# Designing a nanobody against a flavodoxin-like protein

The target is a flavodoxin-like domain-containing protein from Bacillota: MKKVVVIYGSKYGTTEKYAKWISEELNCDLFSYKSIKKDNLLNYDTIIYGGGLYAGGVKGISILKNNFEKIKAKDIVIFTCGISDPKDMNNVNQINANINRIFDLQKNKITIFNLRGGIDYSKLTFLHKTMMKMLKKKVENIEEENLTNENREFLDTYGKKVYFMDKTEIRDIADFVKKKMNL

The starting binder is a nanobody of 126 residues: EVQLVESGGGLVQAGDSLRLSCTASGRSISGALVAWFRQAPGKEREFVSVILVVGGSTDYADSVRGRFSISADSAKNTVYLQMNSLKPEDTAVYYCAVREEITMIMDFEEGLFSHWGQGTQVTVSS

Folding the sequences together gives this model.
Amino acid sequence: MKKVVVIYGSKYGTTEKYAKWISEELNCDLFSYKSIKKDNLLNYDTIIYGGGLYAGGVKGISILKNNFEKIKAKDIVIFTCGISDPKDMNNVNQINANINRIFDLQKNKITIFNLRGGIDYSKLTFLHKTMMKMLKKKVENIEEENLTNENREFLDTYGKKVYFMDKTEIRDIADFVKKKMNL
Amino acid sequence: EVQLVESGGGLVQAGDSLRLSCTASGRSISGALVAWFRQAPGKEREFVSVILVVGGSTDYADSVRGRFSISADSAKNTVYLQMNSLKPEDTAVYYCAVREEITMIMDFEEGLFSHWGQGTQVTVSS
């Protein structure tokens, strides 16, 4: 029987919540990246890692990077959880390019899912607040006919506390893993 | 096209200070994020510090917070990295990079930076 684990790195709890939903759907083991020992990592056939997108990259990705030579033959699934709309391919390409620099996706079989969490502007750093202000000015200068739904959603939610999480988004991840388990 | 040239690297003793400069040409950096990255021998390139040149907002990697200070002089189209209390583990090639496109992606991974300098060597002896 193939063994599956979900491991997560989360700062604001949204990545953890997705990880819990995935582990419940798959009825599998669940750990924080801080709590799993690397020797236990080797006991699994499928490793699902979920990381929040923060300054400095994907939270906790070093657990995979530091052990990659030992686990690269396993089935590896990564999901990211950030504030960017994953329906916009520019956002997806930027996130996945960062992952590609770590793992060389041309050589290694790693499947990536990009999920959306939430944002609380009161918790942003001054740098991030200023970046969002600059983005707001840029989007406000776009002609109405060229505004995307992502642009409109950004303007509508600016400065607020919003929750973009959708439990149904874990279905694609769970279905992919069930296929790998030959179910 | 923006071009970036780093300067100010060198050999120093542990505990010393050093100031790096990153001068841009061909385009103003006043609306951009400018960051310093470093690459130690045998290691991956890592984020050090970033400034949003307009407004002067900054952020730092935890390993340098409190020791390094990033600043900008828009009139000279230049960003500085003041490195205090240097340690042997700060030994690396330091690169400056610019990110002109601002999106909702709030990380500073190197793949988000479009133009890079050639780097300047900093060596800290014990």
């Amino acid at each position: 029987m193939k063994k599956v684990v979900v491991i997560y790195g989360s700062k604001y709890g949204t990545t953890e919540k997705y990880a819990k939903w995935i582990s419940e759907e798959l009825n599998c083991d669940l750990f924080s990246y801080k709590s799993i020992k690397k020797d236990n990592l080797l006991n699994y056939d499928t490793i699902i890692y979920g990381g929040g997108l923060y300054a400095g990259g994907v939270k906790g990705i070093s657990i995979l990077k530091n052990n990659f030579e030992k686990i690269k033959a396993k089935d590896i699934v990564i999901f990211t959880c950030g504030i960017s709309d994953p329906k916009d391919m520019n956002n997806v390409n930027q996130i996945n390019a960062n992952i590609n620099r770590i793992f060389d996706l041309q050589k290694n079989k790693i499947t990536i899912f990009n999920l959306r969490g939430g944002i609380d502007y009161s918790k942003l750093t001054f740098l991030h607040k200023t970046m969002m202000k600059m983005l707001k000015k840029k989007v406000e200068n776009i002609e109405e006919e060229n505004l995307t739904n992502e642009n409109r959603e950004f303007l509508d939610t600016y400065g607020k506390k919003v929750y973009f999480m959708d439990k149904t988004e874990i279905r694609d991840i769970a279905d992919f893993v069930k296929k790998k388990m030959n179910l | 096209e923006v071009q970036l040239v780093e300067s100010g690297g060198g050999l120093v003793q542990a505990g010393d200070s050093l100031r790096l400069s990153c001068t841009a040409s061909g385009r103003s950096i006043s609306g951009a994020l400018v960051a310093w990255f470093r690459q130690a021998p045998g290691k991956e390139r890592e984020f050090v510090s970033v400034i949003l040149v307009v407004g002067g907002s900054t952020d730092y990697a935890d390993s340098v917070r409190g020791r390094f200070s990033i600043s900008a002089d828009s009139a000279k189209n230049t960003v500085y990295l003041q490195m205090n209390s240097l340690k042997p583990e700060d030994t690396a090639v330091y690169y400056c990079a610019v990110r002109e496109e601002i999106t909702m992606i709030m990380d500073f991974e190197e793949g988000l930076f479009s133009h890079w300098g050639q780097g300047t060597q900093v060596t800290v002896s014990s």

The target site combines a helix bearing Gln94, Asn98 and Arg101, a largely hydrophobic helical stretch from Phe126 to Leu135, and a strand and loop from Leu53 to Gly57. Residues are numbered sequentially along each chain, without an antibody numbering scheme. All structures and outcomes here are computed, and none has been checked by experiment.

## CDR2 and CDR3

The first design carries T58D/I105H, in CDR2 and CDR3. The starting nanobody has no reliable docked position, so neither old residue has known contacts. The ranking stays about the same, the placement remains uncertain, and the start is still the current lead.

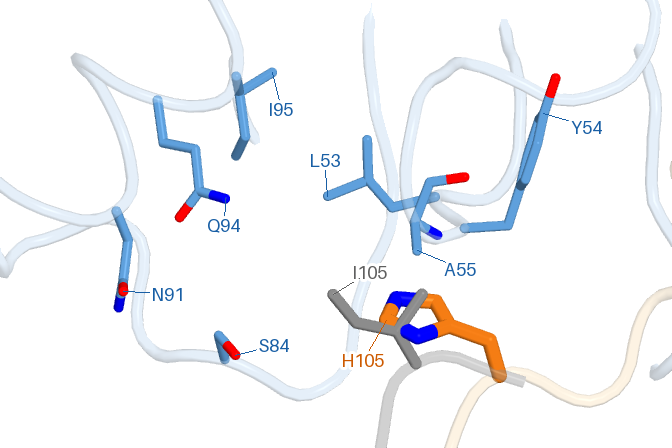
I105H near target Tyr54, Gln94 and Ile95, with the old side chain in gray, the new one in orange and target residues in blue. Each close-up shows one of several predicted models, with close polar atoms joined by dashes; the text goes by what most predictions agree on, which may be fewer bonds.

M106L/G111K changes two CDR3 residues, again without assigned partners. Predicted binding is essentially unchanged. With no dependable pose, this says little about either position.

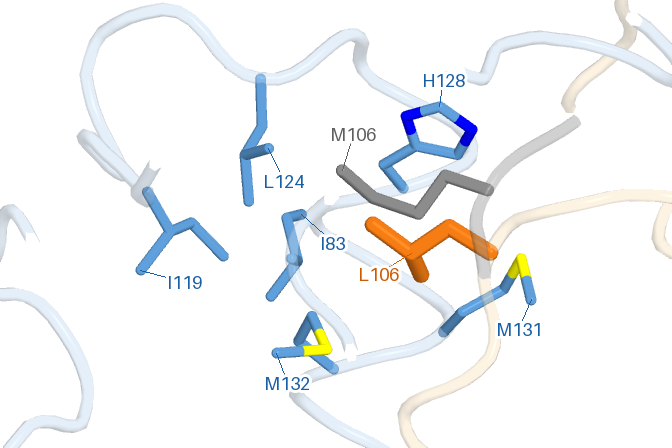
M106L with target Ile83, His128, Met131 and Met132.

T58L replaces the polar CDR2 threonine, whose contacts are unknown, with leucine. The design ranks about level with the start and still cannot be placed.

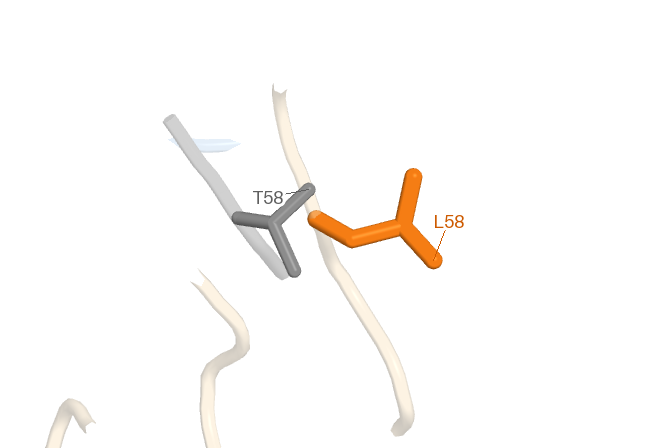
T58L, with no target residue close enough to draw.

S57L/I105V enlarges a CDR2 side chain and trims one in CDR3, neither with known contacts. This design is predicted to bind better and becomes the current lead. A pose emerges, with Leu57 against target Phe126, Leu127 and Thr130, and Val105 against target Tyr54 and Ala55. Hydrophobic packing plausibly helps, though the edits cannot be credited separately.

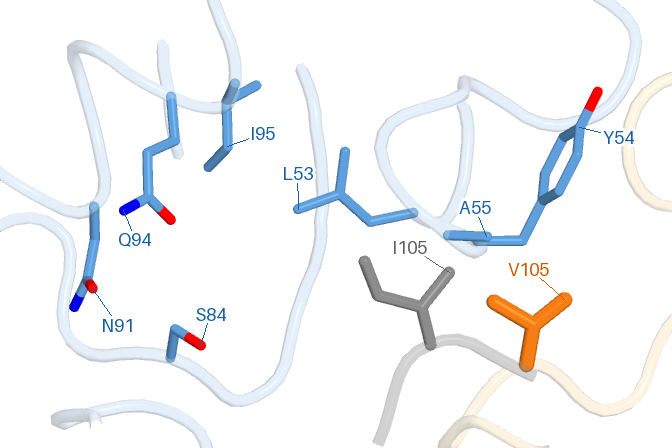
I105V with target Leu53, Tyr54, Ala55 and Ile95.

## The hydrophobic helix and its surroundings

L52K/D107E alters Leu52 in CDR2, which rests on target Thr130 and Met134, and Asp107 in CDR3, which forms a salt bridge with target Lys59. The modelled interaction gets weaker, and the pose is no longer reliable. Lysine may put a charge on a nonpolar surface, or the longer glutamate may fit poorly.

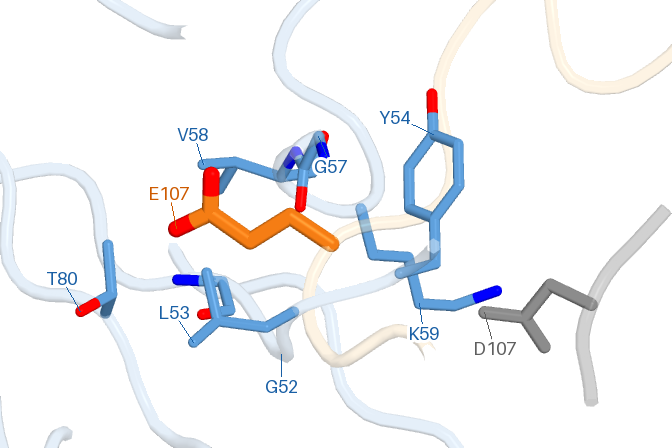
D107E laid onto the earlier design's pose, with target Tyr54, Gly57 and Lys59.

G31D adds an acid in CDR1, where the glycine only grazes target Met134. The ranking hardly moves, so the current lead stays. Aspartate makes the same faint contact, suggesting a tolerant position at the rim.

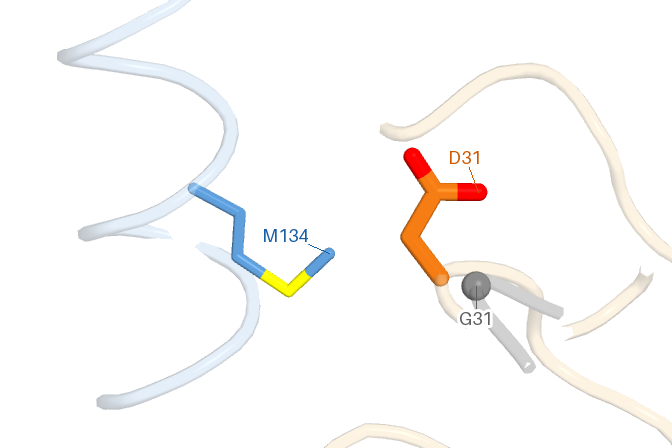
G31D beside target Met134.

M106E changes a CDR3 methionine that lies against target Tyr12, Ile119, Leu124 and His128 and hydrogen-bonds to the last through the backbone. The edit is predicted to diminish binding, and the model loses its clear placement. A carboxylate is probably costly to bury among these mostly nonpolar neighbours.

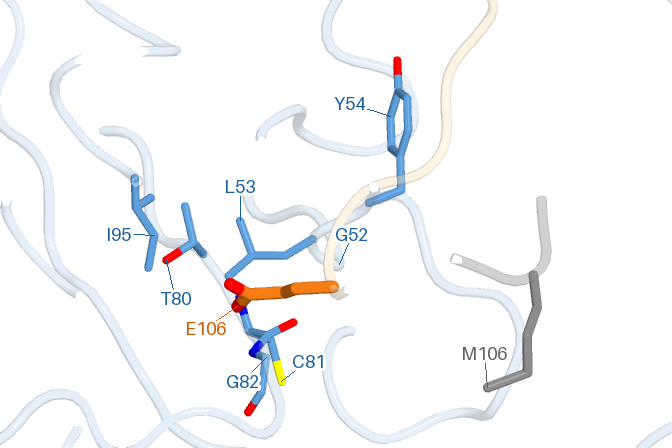
M106E laid onto the earlier design's pose, with target Leu53, Tyr54 and Ile95.

L52F/T103Y introduces aromatic rings in CDR2 and CDR3. Leu52 contacts target Thr130 and Met134, while Thr103 just brushes target Ala55, Met132 and Leu135. The design ranks far worse and has no trustworthy pose. Either ring may be too bulky for the space.

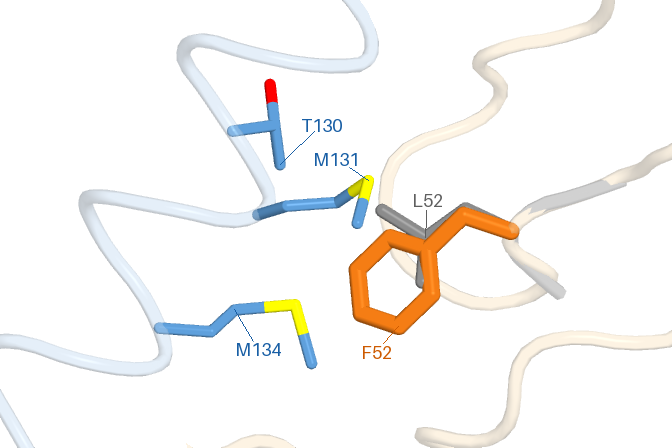
L52F laid onto the earlier design's pose, with target Thr130, Met131 and Met134.

In F108Y/L112K, both edits fall in CDR3, where Phe108 sits on target Leu127 and Met131, and Leu112 on target Tyr54. Predicted binding drops sharply, and the docking becomes uncertain. Each edit adds a polar group to a hydrophobic contact, so either could be responsible.

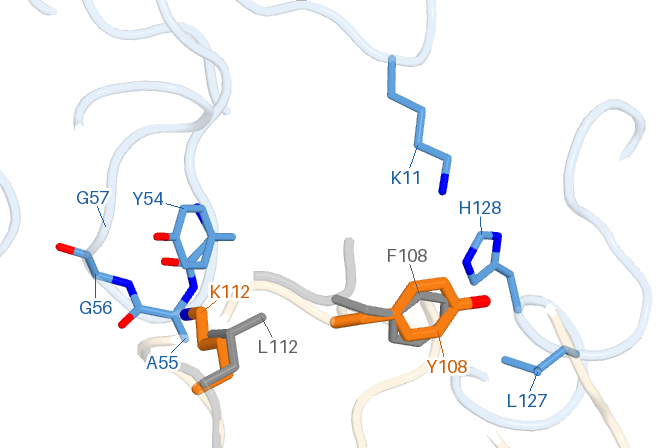
F108Y/L112K laid onto the earlier design's pose, with target Tyr54, Ala55 and Leu127.

M106H/F108I changes both the methionine by target His128 and the phenylalanine on target Leu127 and Met131. It ranks lower, with no settled pose. Histidine is more polar and rigid than methionine, and branched isoleucine lacks a flat ring, so both may pack less well.

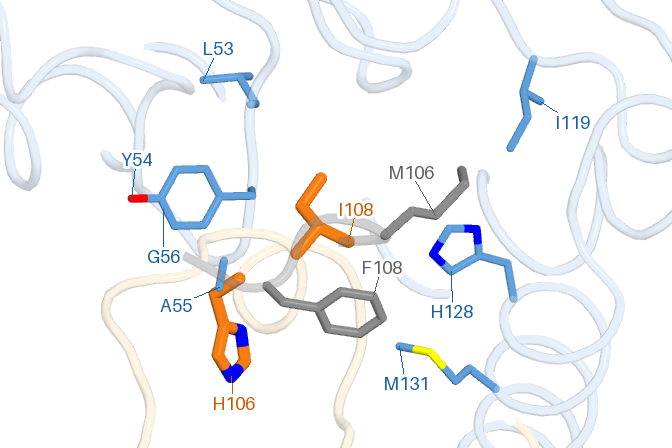
M106H/F108I laid onto the earlier design's pose, with target Tyr54, His128 and Met131.

L33Y replaces a CDR1 leucine that touches target Met131. This single edit is predicted to bind far worse and leaves the nanobody without a reliable position. Tyrosine probably needs more room than this contact offers. The S57L/I105V design remains the current lead.

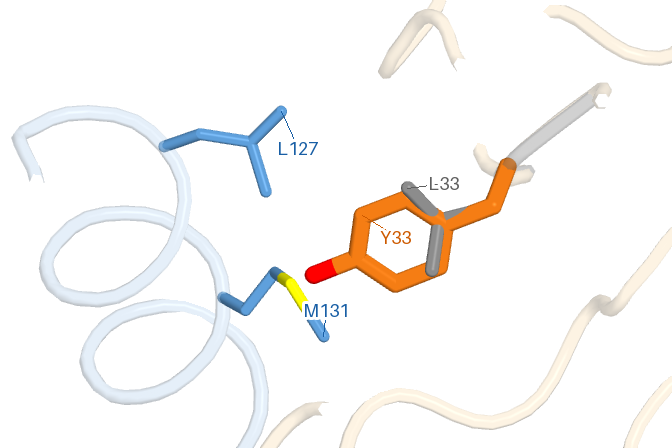
L33Y laid onto the earlier design's pose, with target Leu127 and Met131.

## CDR3 between Tyr54 and Asn98 of the target

L57A/E109G/L112N shortens Leu57, which contacts target Phe126, Leu127 and Thr130, and replaces Glu109 and Leu112, both against target Tyr54. The design ranks better and takes over as the current lead.

The pose shifts. Ala57 keeps the leucine's partners, so a long side chain seems unnecessary there. Gly109 skims target Asn98, while Asn112 hydrogen-bonds to it and meets target Gln94. Elsewhere, binder Glu44 reaches target Lys65, binder Leu52 adds target Met131, and binder Thr103 hydrogen-bonds to target Gln94. Binder Val105, Met106 and Asp107 give up target Tyr54, Leu124 and Lys59, respectively. The new polar pairing may explain the gain, but no edit is isolated.

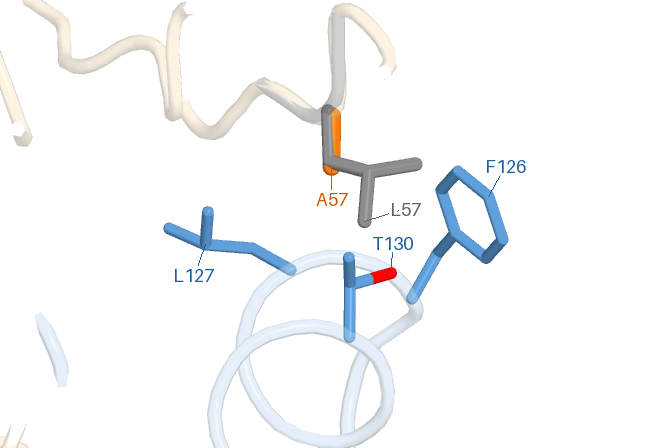
L57A with target Phe126, Leu127 and Thr130, the old binder laid onto the new pose.

D107G removes the side chain of Asp107, which now leans on target Gly57 and hydrogen-bonds to target Asn98. The modelled interaction gets much stronger, making this the current lead. Gly107 only lightly touches target Leu53, Tyr54, Gly57 and Asn98, but binder Phe47 gains target Ala55 and Gly56, and binder Asp59 gains target Ala55. Glycine's small size and flexible backbone probably let the nanobody settle closer, outweighing the lost hydrogen bond.

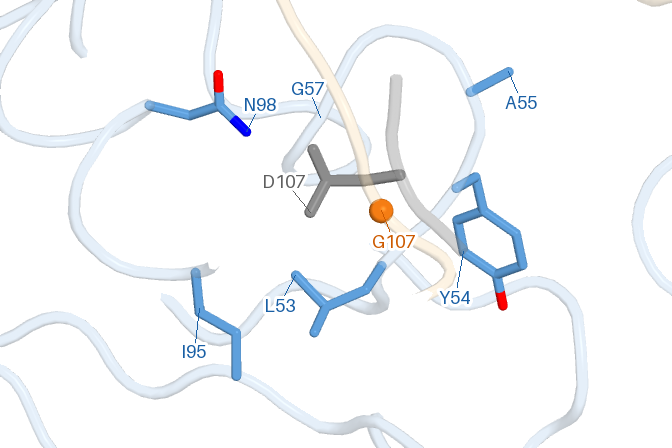
D107G with target Leu53, Tyr54, Gly57 and Asn98.

F108S takes the ring from Phe108, which now packs against target Ala55, Leu127 and Met131 while its backbone hydrogen-bonds to those of target Tyr54 and Gly56. The design is predicted to bind worse. It docks differently, with Ser108 on target Met132 and Leu135. Serine could make the same backbone bonds, so the ring seems to hold that arrangement in place.

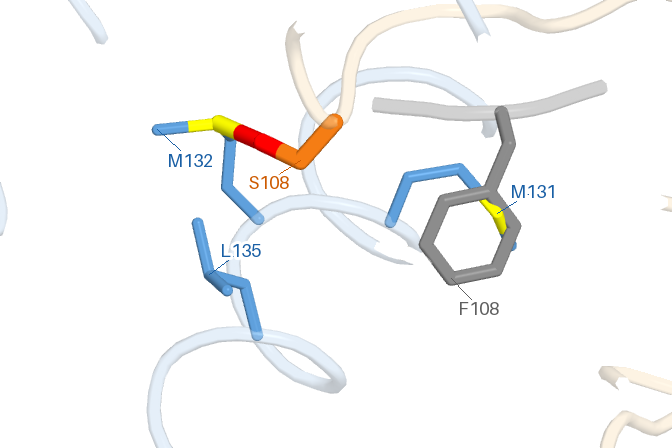
F108S with target Met131, Met132 and Leu135, the old binder laid onto the new pose.

F108L/G109Q/N112S changes the same phenylalanine, along with Gly109, which has a backbone hydrogen bond to target Asn98, and Asn112, which bonds to Asn98 and the backbone of target Gln94. It ranks much lower.

Leu108 keeps only target Ala55, Gln109 lies against target Gly57 and Asn98 without the hydrogen bond, and Ser112 has no consistent partner. Binder Phe47 and Asp59 lose target Ala55, and binder Val105 loses target Ile95. The loop appears less well seated, though the blame cannot be divided.

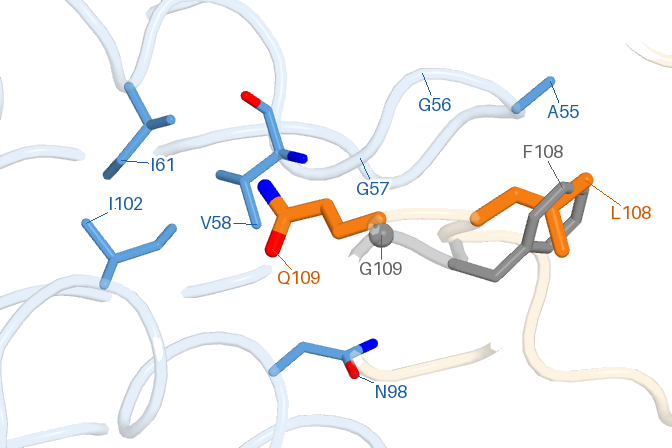
F108L/G109Q with target Ala55, Gly56, Gly57 and Asn98.

M106F/G111E replaces Met106, now nestled among target Ile83, His128, Met131 and Met132, and Gly111, which has a backbone hydrogen bond to target Asn98. The edits are predicted to diminish binding greatly, and no reliable pose remains. A rigid ring may not fit where methionine bends, or glutamate may disturb the loop's shape.

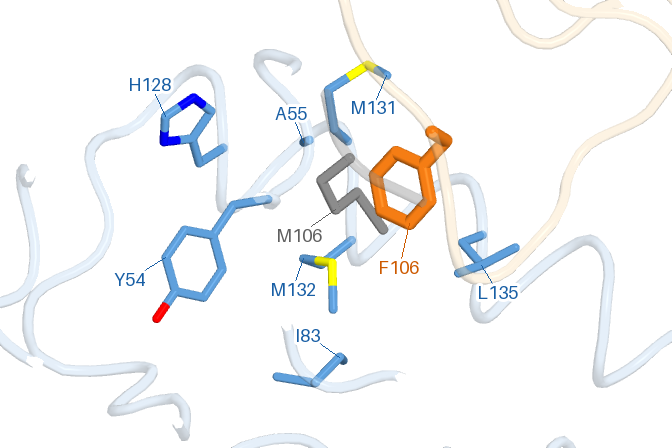
M106F with target Ile83, His128, Met131 and Met132.

## The whole interface

The best design overall carries S57A/I105V/D107G/E109G/L112N relative to the start: EVQLVESGGGLVQAGDSLRLSCTASGRSISGALVAWFRQAPGKEREFVSVILVVGGATDYADSVRGRFSISADSAKNTVYLQMNSLKPEDTAVYYCAVREEITMVMGFGEGNFSHWGQGTQVTVSS

It ranks far better than the starting nanobody, although its predicted interface is only moderately confident.

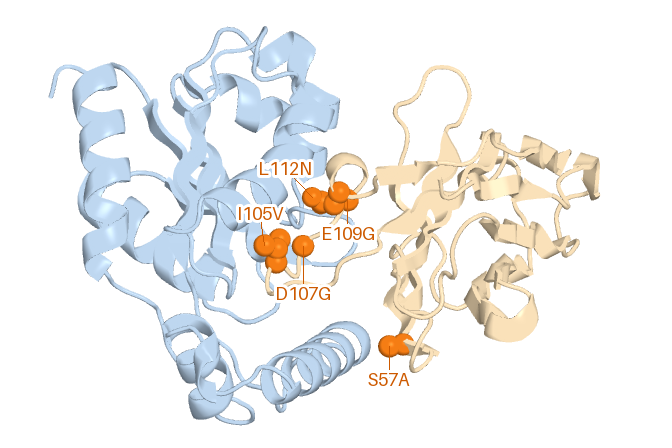
The final complex, with the target pale blue, the binder pale orange and side chains that differ from the start as orange spheres.

The predictions favor nonpolar side chains of the right size along the target's Phe126 to Leu135 stretch. Binder Met106 and Phe108 are central, with single edits supporting methionine over glutamate and phenylalanine over serine. Binder Leu52, Ala57, Ile102 and Met104 extend this packing, and Val105 meets target Ile95.

Beside the target's Leu53 to Gly57 segment, the predictions favor a close approach, with glycine at binder position 107 and backbone pairing at 108. The target's polar helix takes hydrogen bonds: Asn98 from the backbone of binder residues 109 to 111 and from Asn112, and Gln94 from binder Arg99, Thr103 and Asn112. Binder Glu110 forms a salt bridge with target Arg101, though binder Arg45 brings a like charge nearby.

The models argue against a charge at binder position 106, tyrosine at 33, an acidic side chain at 107, and loss of the ring at 108. Bulky or charged replacements at 52, and side chains at 109 or 111, also look risky, but that evidence comes only from combined edits.